The target is a SUKH-3 immunity protein from a toxin-antitoxin system of Propionibacteriales, or possibly one domain of it. Its binding site spans several strands, the neighbouring loops and a short helical stretch, and mixes aromatic side chains with charged ones, many of them acidic.

Target sequence: MGRFVVTTAAGSVGEPERWLPFLARELGVAEGFVVVDSEADHSYVQARNYGAGVLVMEYRDGSPQRHFQAWDVGLDDVAELFEQWVRGERSFADQHEWHRLTDWDDPPEQQAL

The binder is a nanobody of 119 residues, which starts as: QVQLQESGGGLVQAGGSLRLSCAASGTTLSRYTVGWYRQAPGKQREWVAGILSDGATHYADFVKGRFTISRDNAKNTVFLQMNSLKPEDTAVYYCNRESSQAPGARGPWGKGTQVTVSS

In silico complex, binder last:
């Protein structure tokens, strides 16, 4: 298992000892987010607070074309996703309603805002 | 350059309906998640509804059952049908295209369209 880079709105941080308390803090504010990025590949997991406690979680499995998003999730779901991620487990992919994001099918220049 | 233009707002009595439009240029909206947001004076902008590229829709609890988001790909336009409007729905409404290039990344906000619901 390679090292992970954890990024929040305030910048990069070390991997927390306990995911649930850390995520509760970071996702407890509007526009809060957490990204867990693998240094060794093109895979990562992230979660965002859209406001009023509405959470969205996403993962990328090695390729921009395999980038998925799930809604209707709670903080416990996000913590489980992140815990599985750092353990190298992928059972979360068979849980939740995942939607493939198609914006990554476009060339990078067409994705720019 | 990506530009989104909101329209369809106006003054309406409580219980009434309005349909907002979000027309895009410089992008194909159907490939992206598009969200509607609103901002009342002195309050933070808040998410209202979203539509994913596969057509799945999601709503904030405070509008569920009253608002419907939809998309017309031929017109490159996203809509928000607002029914059973309440005075607390009074706000400027904005649409925005989500980008997965960075968490929370969105394009520049447009001018929005004013919705005013009288009691």
């Amino acid at each position: 298992m390679g090292r992970f880079v954890v990024t929040t709105a305030a910048g990069s941080v070390g991997e927390p000892e306990r995911w649930l308390p850390f995520l509760a803090r970071e996702l407890g504010v509007a526009e809060g987010f957490v990204v867990v990025d693998s240094e060794a590949d093109h895979s990562y997991v992230q979660a965002r607070n859209y406001g009023a406690g509405v959470l969205v979680m996403e993962y990328r499995d090695g390729s921009p074309q395999r980038h998925f998003q799930a809604w209707d999730v709670g903080l416990d779901d996000v913590a489980e996703l992140f815990e599985q991620w750092v353990r190298g487990e992928r059972s979360f992919a068979d849980q939740h309603e995942w939607h493939r994001l198609t914006d990554w099918d476009d060339p990078p220049e067409q994705q720019a805002l | 350059q990506v530009q989104l233009q909101e329209s369809g707002g106006g003054l309406v009595q409580a219980g009434g309906s309005l349909r907002l439009s979000c027309a895009a240029s410089g992008t194909t909206l159907s490939r992206y998640t598009v969200g509607w947001y609103r901002q009342a004076p002195g309050k933070q902008r808040e998410w209202v509804a979203g539509i994913l590229s596969d057509g799945a829709t999601h709503y904030a609890d405070f509008v569920k059952g009253r608002f419907t988001i939809s998309r017309d790909n031929a017109k490159n336009t996203v809509f928000l049908q607002m029914n059973s409007l309440k005075p607390e729905d009074t706000a400027v409404y904005y649409c925005n295209r989500e980008s997965s290039q960075a968490p929370g990344a969105r394009g520049p906000w447009g001018k929005g369209t004013q919705v005013t619901v009288s009691s």

All structures and binding outcomes here come from prediction, and none has been measured. Residues are numbered sequentially along each chain, not by an antibody scheme. Each round alters the working design, meaning the best one so far.

How well does the binder bind after three CDR3 changes, serine 100 to threonine, glutamine 101 to valine and glycine 104 to arginine? Probably far less well than before. In the starting design, Ser100 hydrogen-bonds to target Asp103 and Trp104, Gln101 rests against that tryptophan and bonds to target Gln111, and Gly104 grazes target Arg48. The variant cannot be placed reliably. Branched side chains may crowd the loop, and the new arginine may repel target Arg48, but these effects cannot be separated.

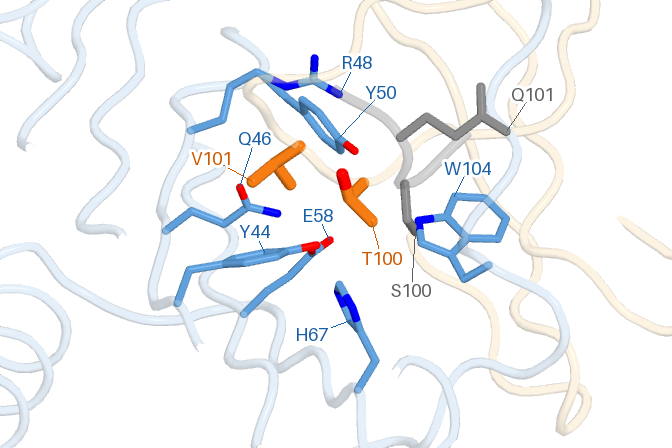
Serine 100 to threonine and glutamine 101 to valine near target Arg48, Tyr50 and Trp104, with old side chains gray, new ones orange and target residues blue. Throughout, dashed lines are the polar contacts of just the one model drawn; the text counts only contacts that most of the models share.

Does changing alanine 105 to serine make the binder hold on more tightly? Seemingly not; its predicted grip stays similar. Either CDR3 residue only brushes target Leu113, so the added hydroxyl appears to find no partner. The working design keeps alanine.

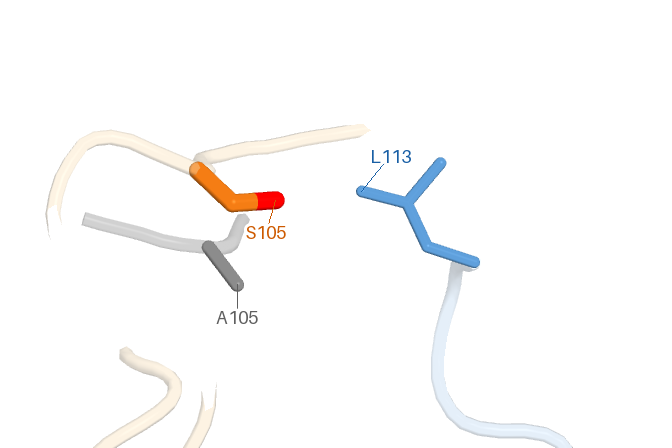
Alanine 105 to serine, beside target Leu113.

If a variant with tyrosine 32 to leucine were built, would it beat the working design? Probably not; it is predicted to fall short. Tyr32, in CDR1, lies against target Asp103 and hydrogen-bonds to target Asp106 and the backbone of target Gln110. Leucine's side chain can make neither bond, which may explain why no dependable binding arrangement emerges.

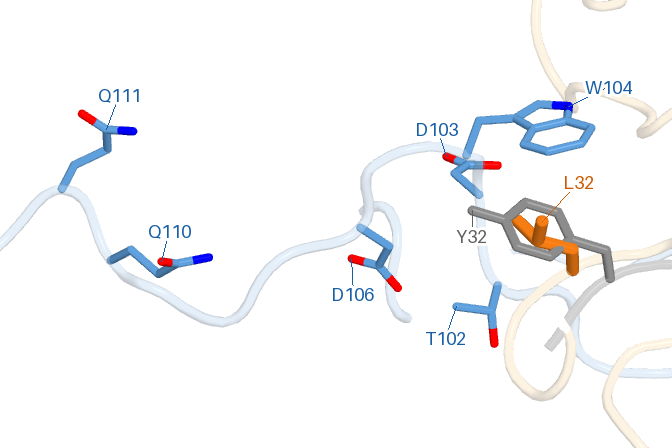
Tyrosine 32 to leucine, near target Asp103, Asp106 and Gln110.

Is arginine 31 to aspartate predicted to be an improvement? No, a step backward. This CDR1 arginine forms a salt bridge with target Asp106, while its backbone bonds to target Thr102 and Asp103. Aspartate would bring a negative charge to an already acidic stretch. Repulsion is a plausible cause, though the variant's position on the target is uncertain.

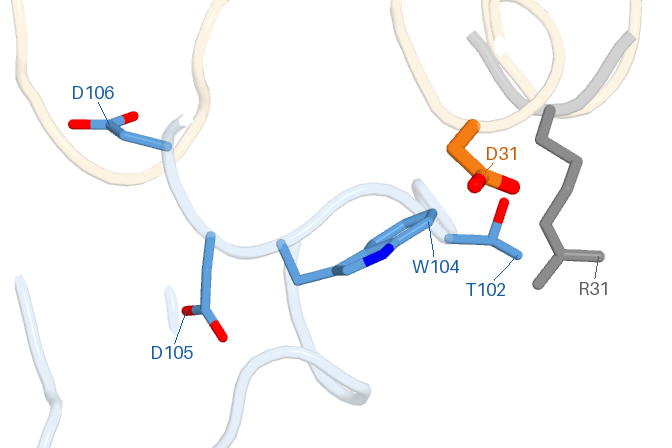
Arginine 31 to aspartate, near target Thr102, Asp105 and Asp106.

Do tyrosine 32 to alanine, aspartate 54 to arginine and arginine 97 to phenylalanine reduce affinity? Yes, predicted affinity drops sharply. These changes remove polar groups from all three binding loops. Tyr32 bonds to target Asp106, Asp54 to target His99, and Arg97 to the target backbone at Gln111 and Ala112. No convincing complex is predicted, and no single change can be blamed.

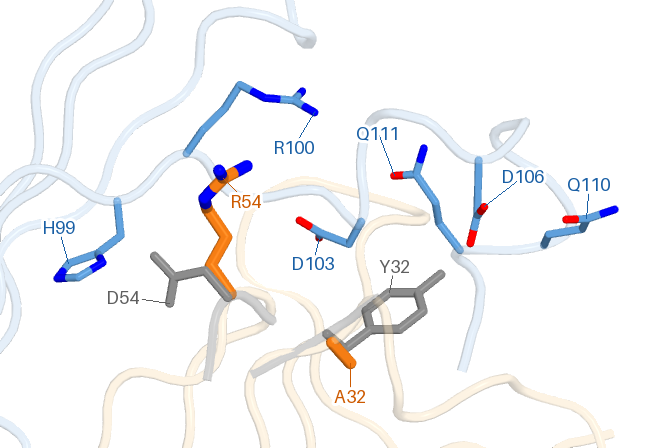
Tyrosine 32 to alanine and aspartate 54 to arginine, with the variant overlaid on the earlier pose near target His99, Asp103 and Asp106.

Compared with the working design, is binding improved by arginine 31 to leucine, aspartate 54 to glycine and glutamate 98 to tyrosine? No, modelled binding declines steeply. Glu98, in CDR3, pairs with target Arg48 and both bonds to and leans on target Tyr50. The variant gives up that charge, the charge of Arg31 and the side chain of Asp54. Together these losses may be why it finds no clear seat.

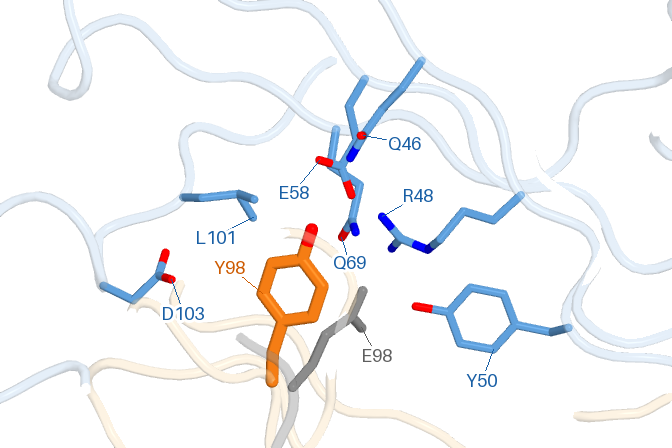
Glutamate 98 to tyrosine, with the variant overlaid on the earlier pose near target Arg48, Tyr50 and Gln69.

After glutamate 98 to leucine, serine 100 to threonine and proline 103 to glycine, how well does the binder bind? Less well, the prediction suggests. Pro103 sits against target Phe33 and Arg48, and glycine offers less surface and more flexibility. Leucine also cannot replace the salt bridge of Glu98. A looser CDR3 is a reasonable guess, but the new contacts are too uncertain to read.

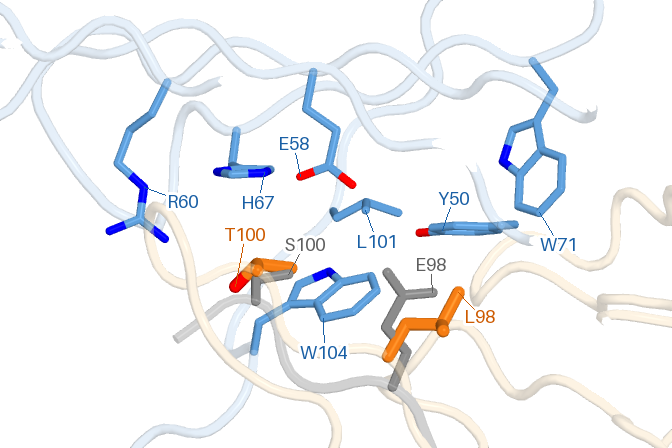
Serine 100 to threonine and glutamate 98 to leucine, near target Tyr50, His67 and Trp104.

Does a variant with leucine 52 to methionine, aspartate 54 to tyrosine and serine 100 to leucine hold on more tightly? Seemingly not; its computed grip loosens. In CDR2, Met52 keeps leucine's contact with target Trp71 but loses target His99, while Tyr54 bonds to target Gln69 and Trp71. Leu100 leaves target Asp103 and Trp104 for target His67 and Leu101. The binder shifts, and Arg31 loses its links to target Asp103 and Asp106. The new contacts apparently do not make up for the disturbance to CDR1 and CDR3.

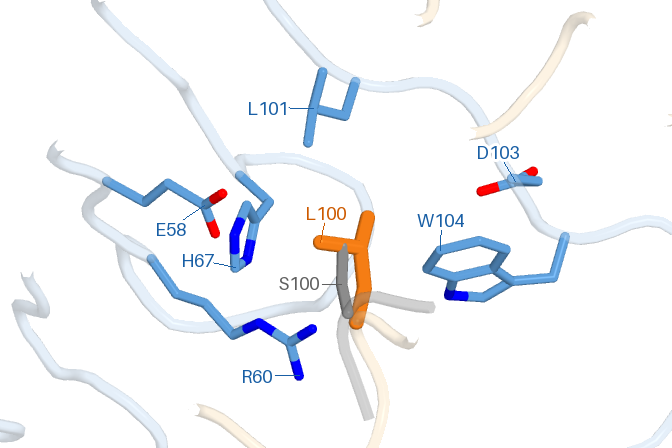
Serine 100 to leucine, among target Arg60, His67, Leu101 and Asp103.

Would changing histidine 58 to phenylalanine beat the working design at binding? Most likely yes, according to the prediction. Both CDR2 residues lie against target Trp71, but phenylalanine is more hydrophobic and probably makes a better partner for the indole ring. The gain comes despite losses elsewhere, including the salt bridge from Glu98 to target Arg48 and the bond from Gln101 to target Gln111. Phe58 joins the working design.

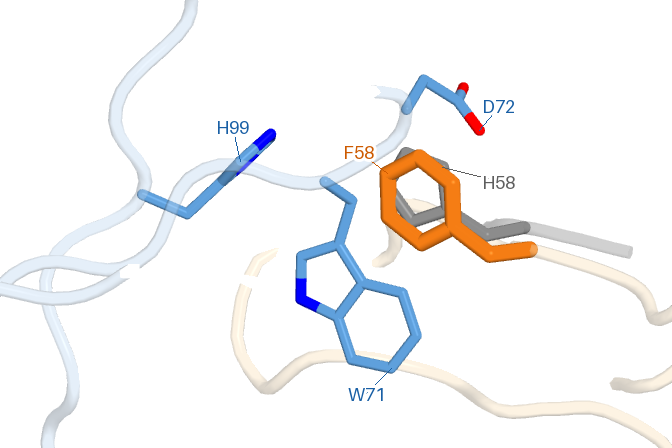
Histidine 58 to phenylalanine, beside target Trp71, Asp72 and His99.

Are threonine 28 to isoleucine, alanine 105 to serine and arginine 106 to phenylalanine predicted to be an improvement? No, they set the design back. In CDR3, Arg106 forms a salt bridge with target Glu31, although it also sits near the positive target Arg48. Phe106 gives up the bridge and only skims that arginine. Neither Ser105 nor CDR1's Ile28 makes a lasting contact, so little seems to offset the loss.

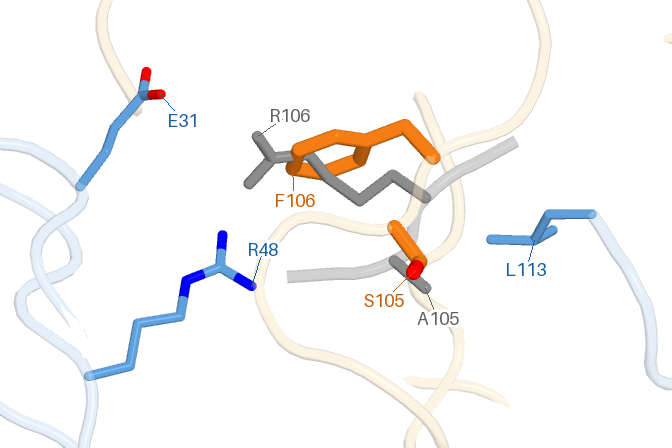
Arginine 106 to phenylalanine and alanine 105 to serine, with target Glu31, Arg48 and Leu113.

Does arginine 106 to phenylalanine alone reduce affinity? Yes, the expected reduction is large. The ring rests on target Glu31 but cannot pair with its charge, and the binder moves. Arg97 gains a salt bridge to target Asp106, while Tyr32 loses its hold on that residue and Ser100 loses its backbone bond to target Asp103. In this setting, Arg106 may help keep the binder aligned.

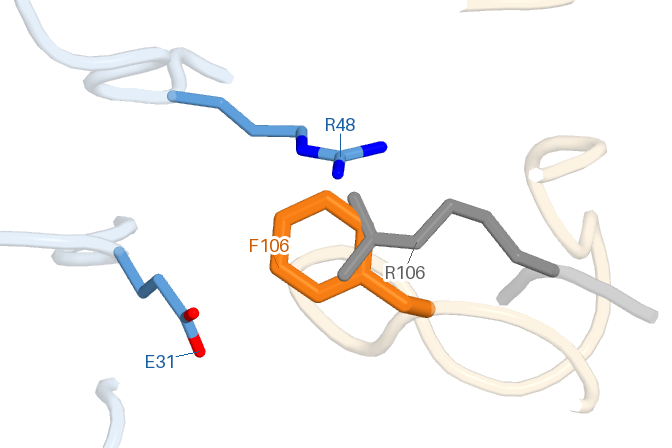
Arginine 106 to phenylalanine, near target Glu31 and Arg48.

Against the working design, is binding improved by glutamate 98 to aspartate, glutamine 101 to leucine and proline 103 to methionine? No, predicted binding is on a par. Asp98 keeps the hydrogen bond to target Tyr50. As the binder shifts, position 101 leaves target Trp104 and nestles among target Gln46, Arg48, Tyr50 and Val56. Met103, however, loses proline's contacts with target Phe33, Val35 and Gln46, and Ser100 lets go of target Asp103. Gains and losses seem to cancel, and the changes are not kept.

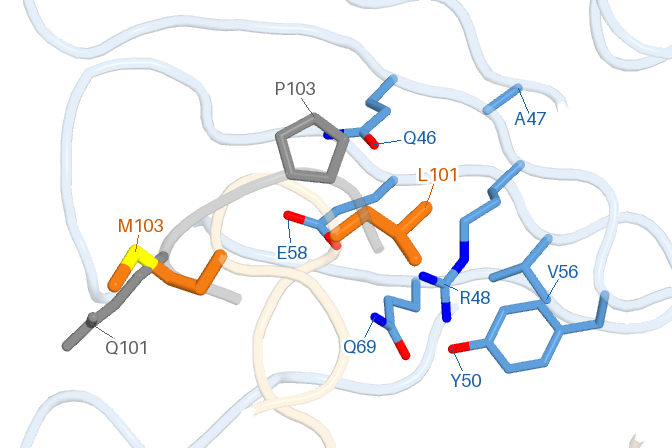
Glutamine 101 to leucine and proline 103 to methionine, with the old binder overlaid on the new pose near target Gln46, Tyr50 and Val56.

How well does the binder bind after serine 99 to asparagine, alanine 105 to serine and arginine 106 to phenylalanine? Probably better than before, as modelled. Phe106 trades the salt bridge for broad contact with target Glu31, Arg48, Asn49 and Tyr50, and framework Arg45 takes over the pairing with target Glu31. The backbone of Ser105 bonds to target Arg48, and Thr33 gains a bond to target Gln69.

Asn99 itself only grazes target Asp103, whereas serine lay against target Leu113. Since the other two changes fare poorly alongside Ile28, Asn99 may reshape CDR3 so that the ring fits, but it is never tested alone. All three changes enter the working design.

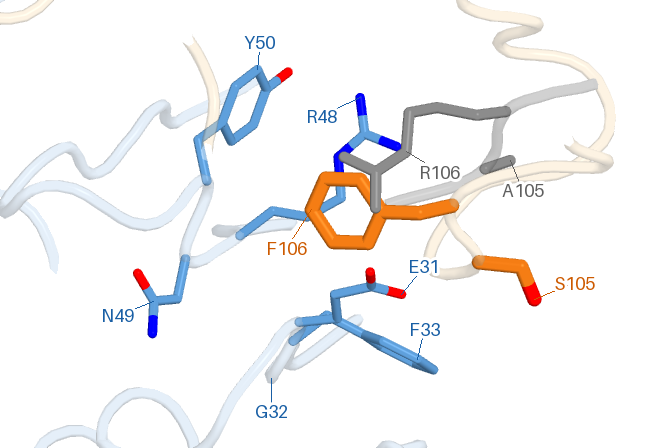
Arginine 106 to phenylalanine and alanine 105 to serine, with the old binder overlaid on the new pose near target Glu31, Arg48, Asn49 and Tyr50.

Do arginine 31 to lysine, serine 100 to glycine and glycine 104 to isoleucine tighten the binder's hold? Seemingly not; the predicted grip weakens. Lys31 keeps the positive charge but not arginine's salt bridge or backbone bonds, and Gly100 loses serine's bonds to target Tyr44 and Asp103. Ile104 adds contacts with target Arg48 and Glu58, yet the binder shifts and Ser53 parts from target Thr102. Charge alone may not be enough at position 31, though the accompanying changes cloud that reading.

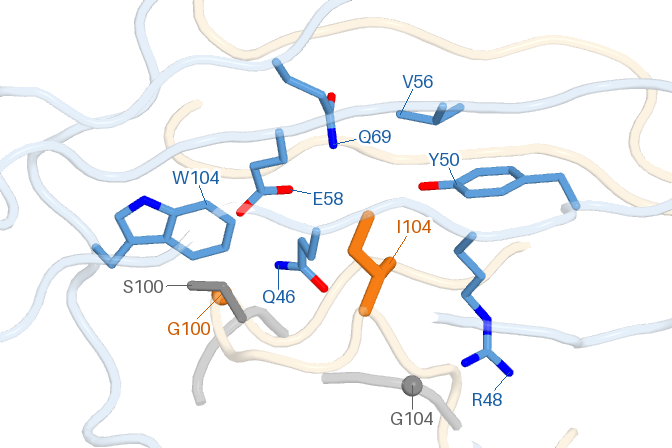
Glycine 104 to isoleucine and serine 100 to glycine, with the old binder overlaid on the new pose near target Gln46, Arg48, Glu58 and Trp104.

If a variant with phenylalanine 106 to tyrosine were built, would it outdo the working design? Probably not; it is expected to fall far short. Tyr106 hydrogen-bonds to target Arg48 but loses phenylalanine's broad packing. The binder moves, separating Thr33, Gln44 and Arg45 from target Gln69, Ala30 and Glu31, respectively. The spot that suits the plain ring apparently cannot accommodate an extra hydroxyl.

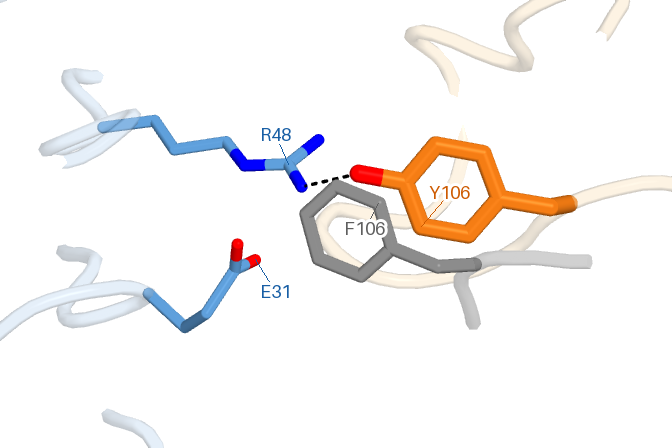
Phenylalanine 106 to tyrosine, with the old binder overlaid on the new pose near target Glu31 and Arg48.

Is the combination of arginine 31 to isoleucine, tyrosine 32 to asparagine and serine 100 to histidine predicted to be an improvement? No, a large step backward. Ile31 retains the backbone bond to target Thr102 but cannot form a salt bridge, and Asn32 scarcely reaches target Asp106. His100 lies on target Leu101 instead of bonding to target Asp103. All three retreat from the same pair of aspartates, which likely accounts for the decline.

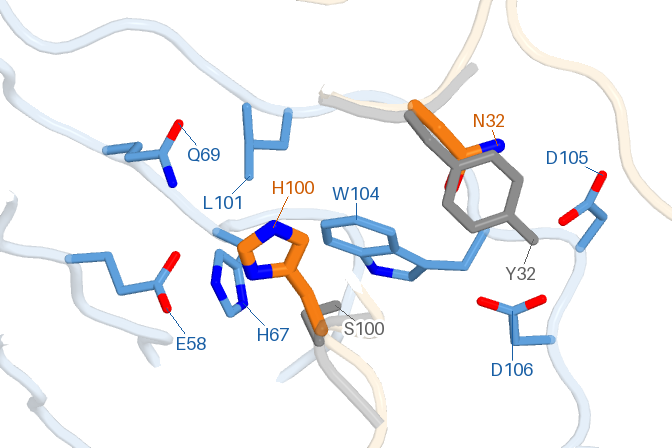
Serine 100 to histidine and tyrosine 32 to asparagine, near target Leu101, Asp105 and Asp106.

Do threonine 33 to histidine, aspartate 54 to glutamate and proline 103 to methionine lower affinity? Yes, computed affinity falls a long way. In the working design, Thr33 bonds to target Gln69, Asp54 bonds to target His99, and Pro103 fits against target Val35 and Tyr44. Each replacement is larger and may spoil a close fit, but there is no trustworthy model of the complex to confirm this.

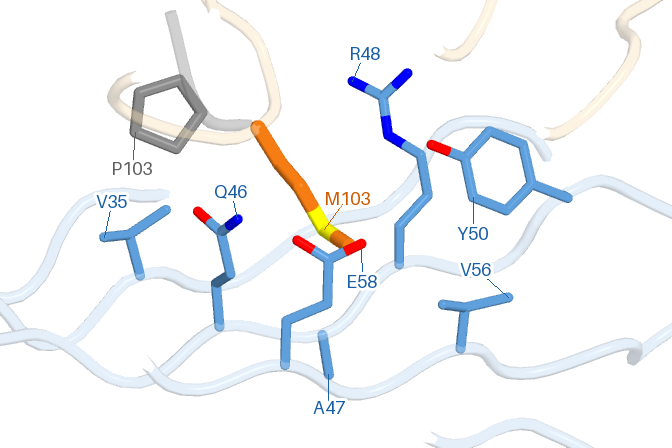
Proline 103 to methionine, near target Val35, Gln46 and Arg48.

The best design overall carries histidine 58 to phenylalanine, serine 99 to asparagine, alanine 105 to serine and arginine 106 to phenylalanine. It is predicted to bind far better than the starting design, and its interface is modelled with confidence.

Final sequence: QVQLQESGGGLVQAGGSLRLSCAASGTTLSRYTVGWYRQAPGKQREWVAGILSDGATFYADFVKGRFTISRDNAKNTVFLQMNSLKPEDTAVYYCNRENSQAPGSFGPWGKGTQVTVSS

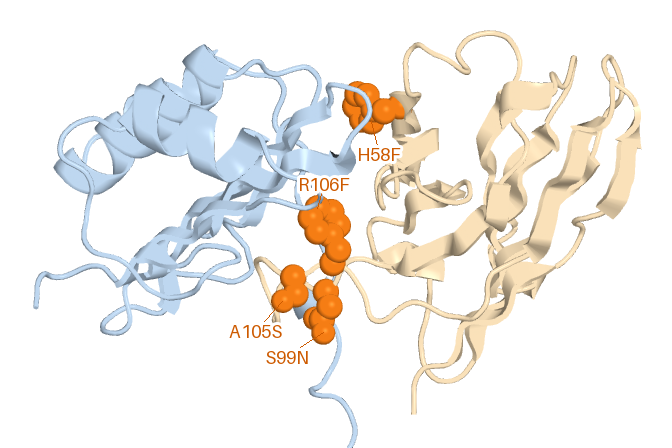
The whole final complex, with the target pale blue, the binder pale orange and the side chains that differ from the start as orange spheres.

The predictions favor a binder that meets the target's acidic stretch with a positive charge and hydrogen-bond donors. Arg31 and Tyr32 serve target Asp103 and Asp106, and a single change at either lowers predicted binding. Small, polar Ser100 supports the same region, while Asp54 faces target His99 and Glu98 faces target Arg48 and Tyr50, though these three are only ever changed alongside others.

The predictions also favor plain aromatic rings at two positions: Phe58 against target Trp71, and Phe106 against target Glu31 and Arg48 through Tyr50. The second is favored only together with Asn99 and Ser105, where framework Arg45 supplies the salt bridge to target Glu31. They argue against a negative charge at binder position 31, leucine at 32, tyrosine at 106, and changes that gain local contacts while pulling the binder away from the target's aspartates.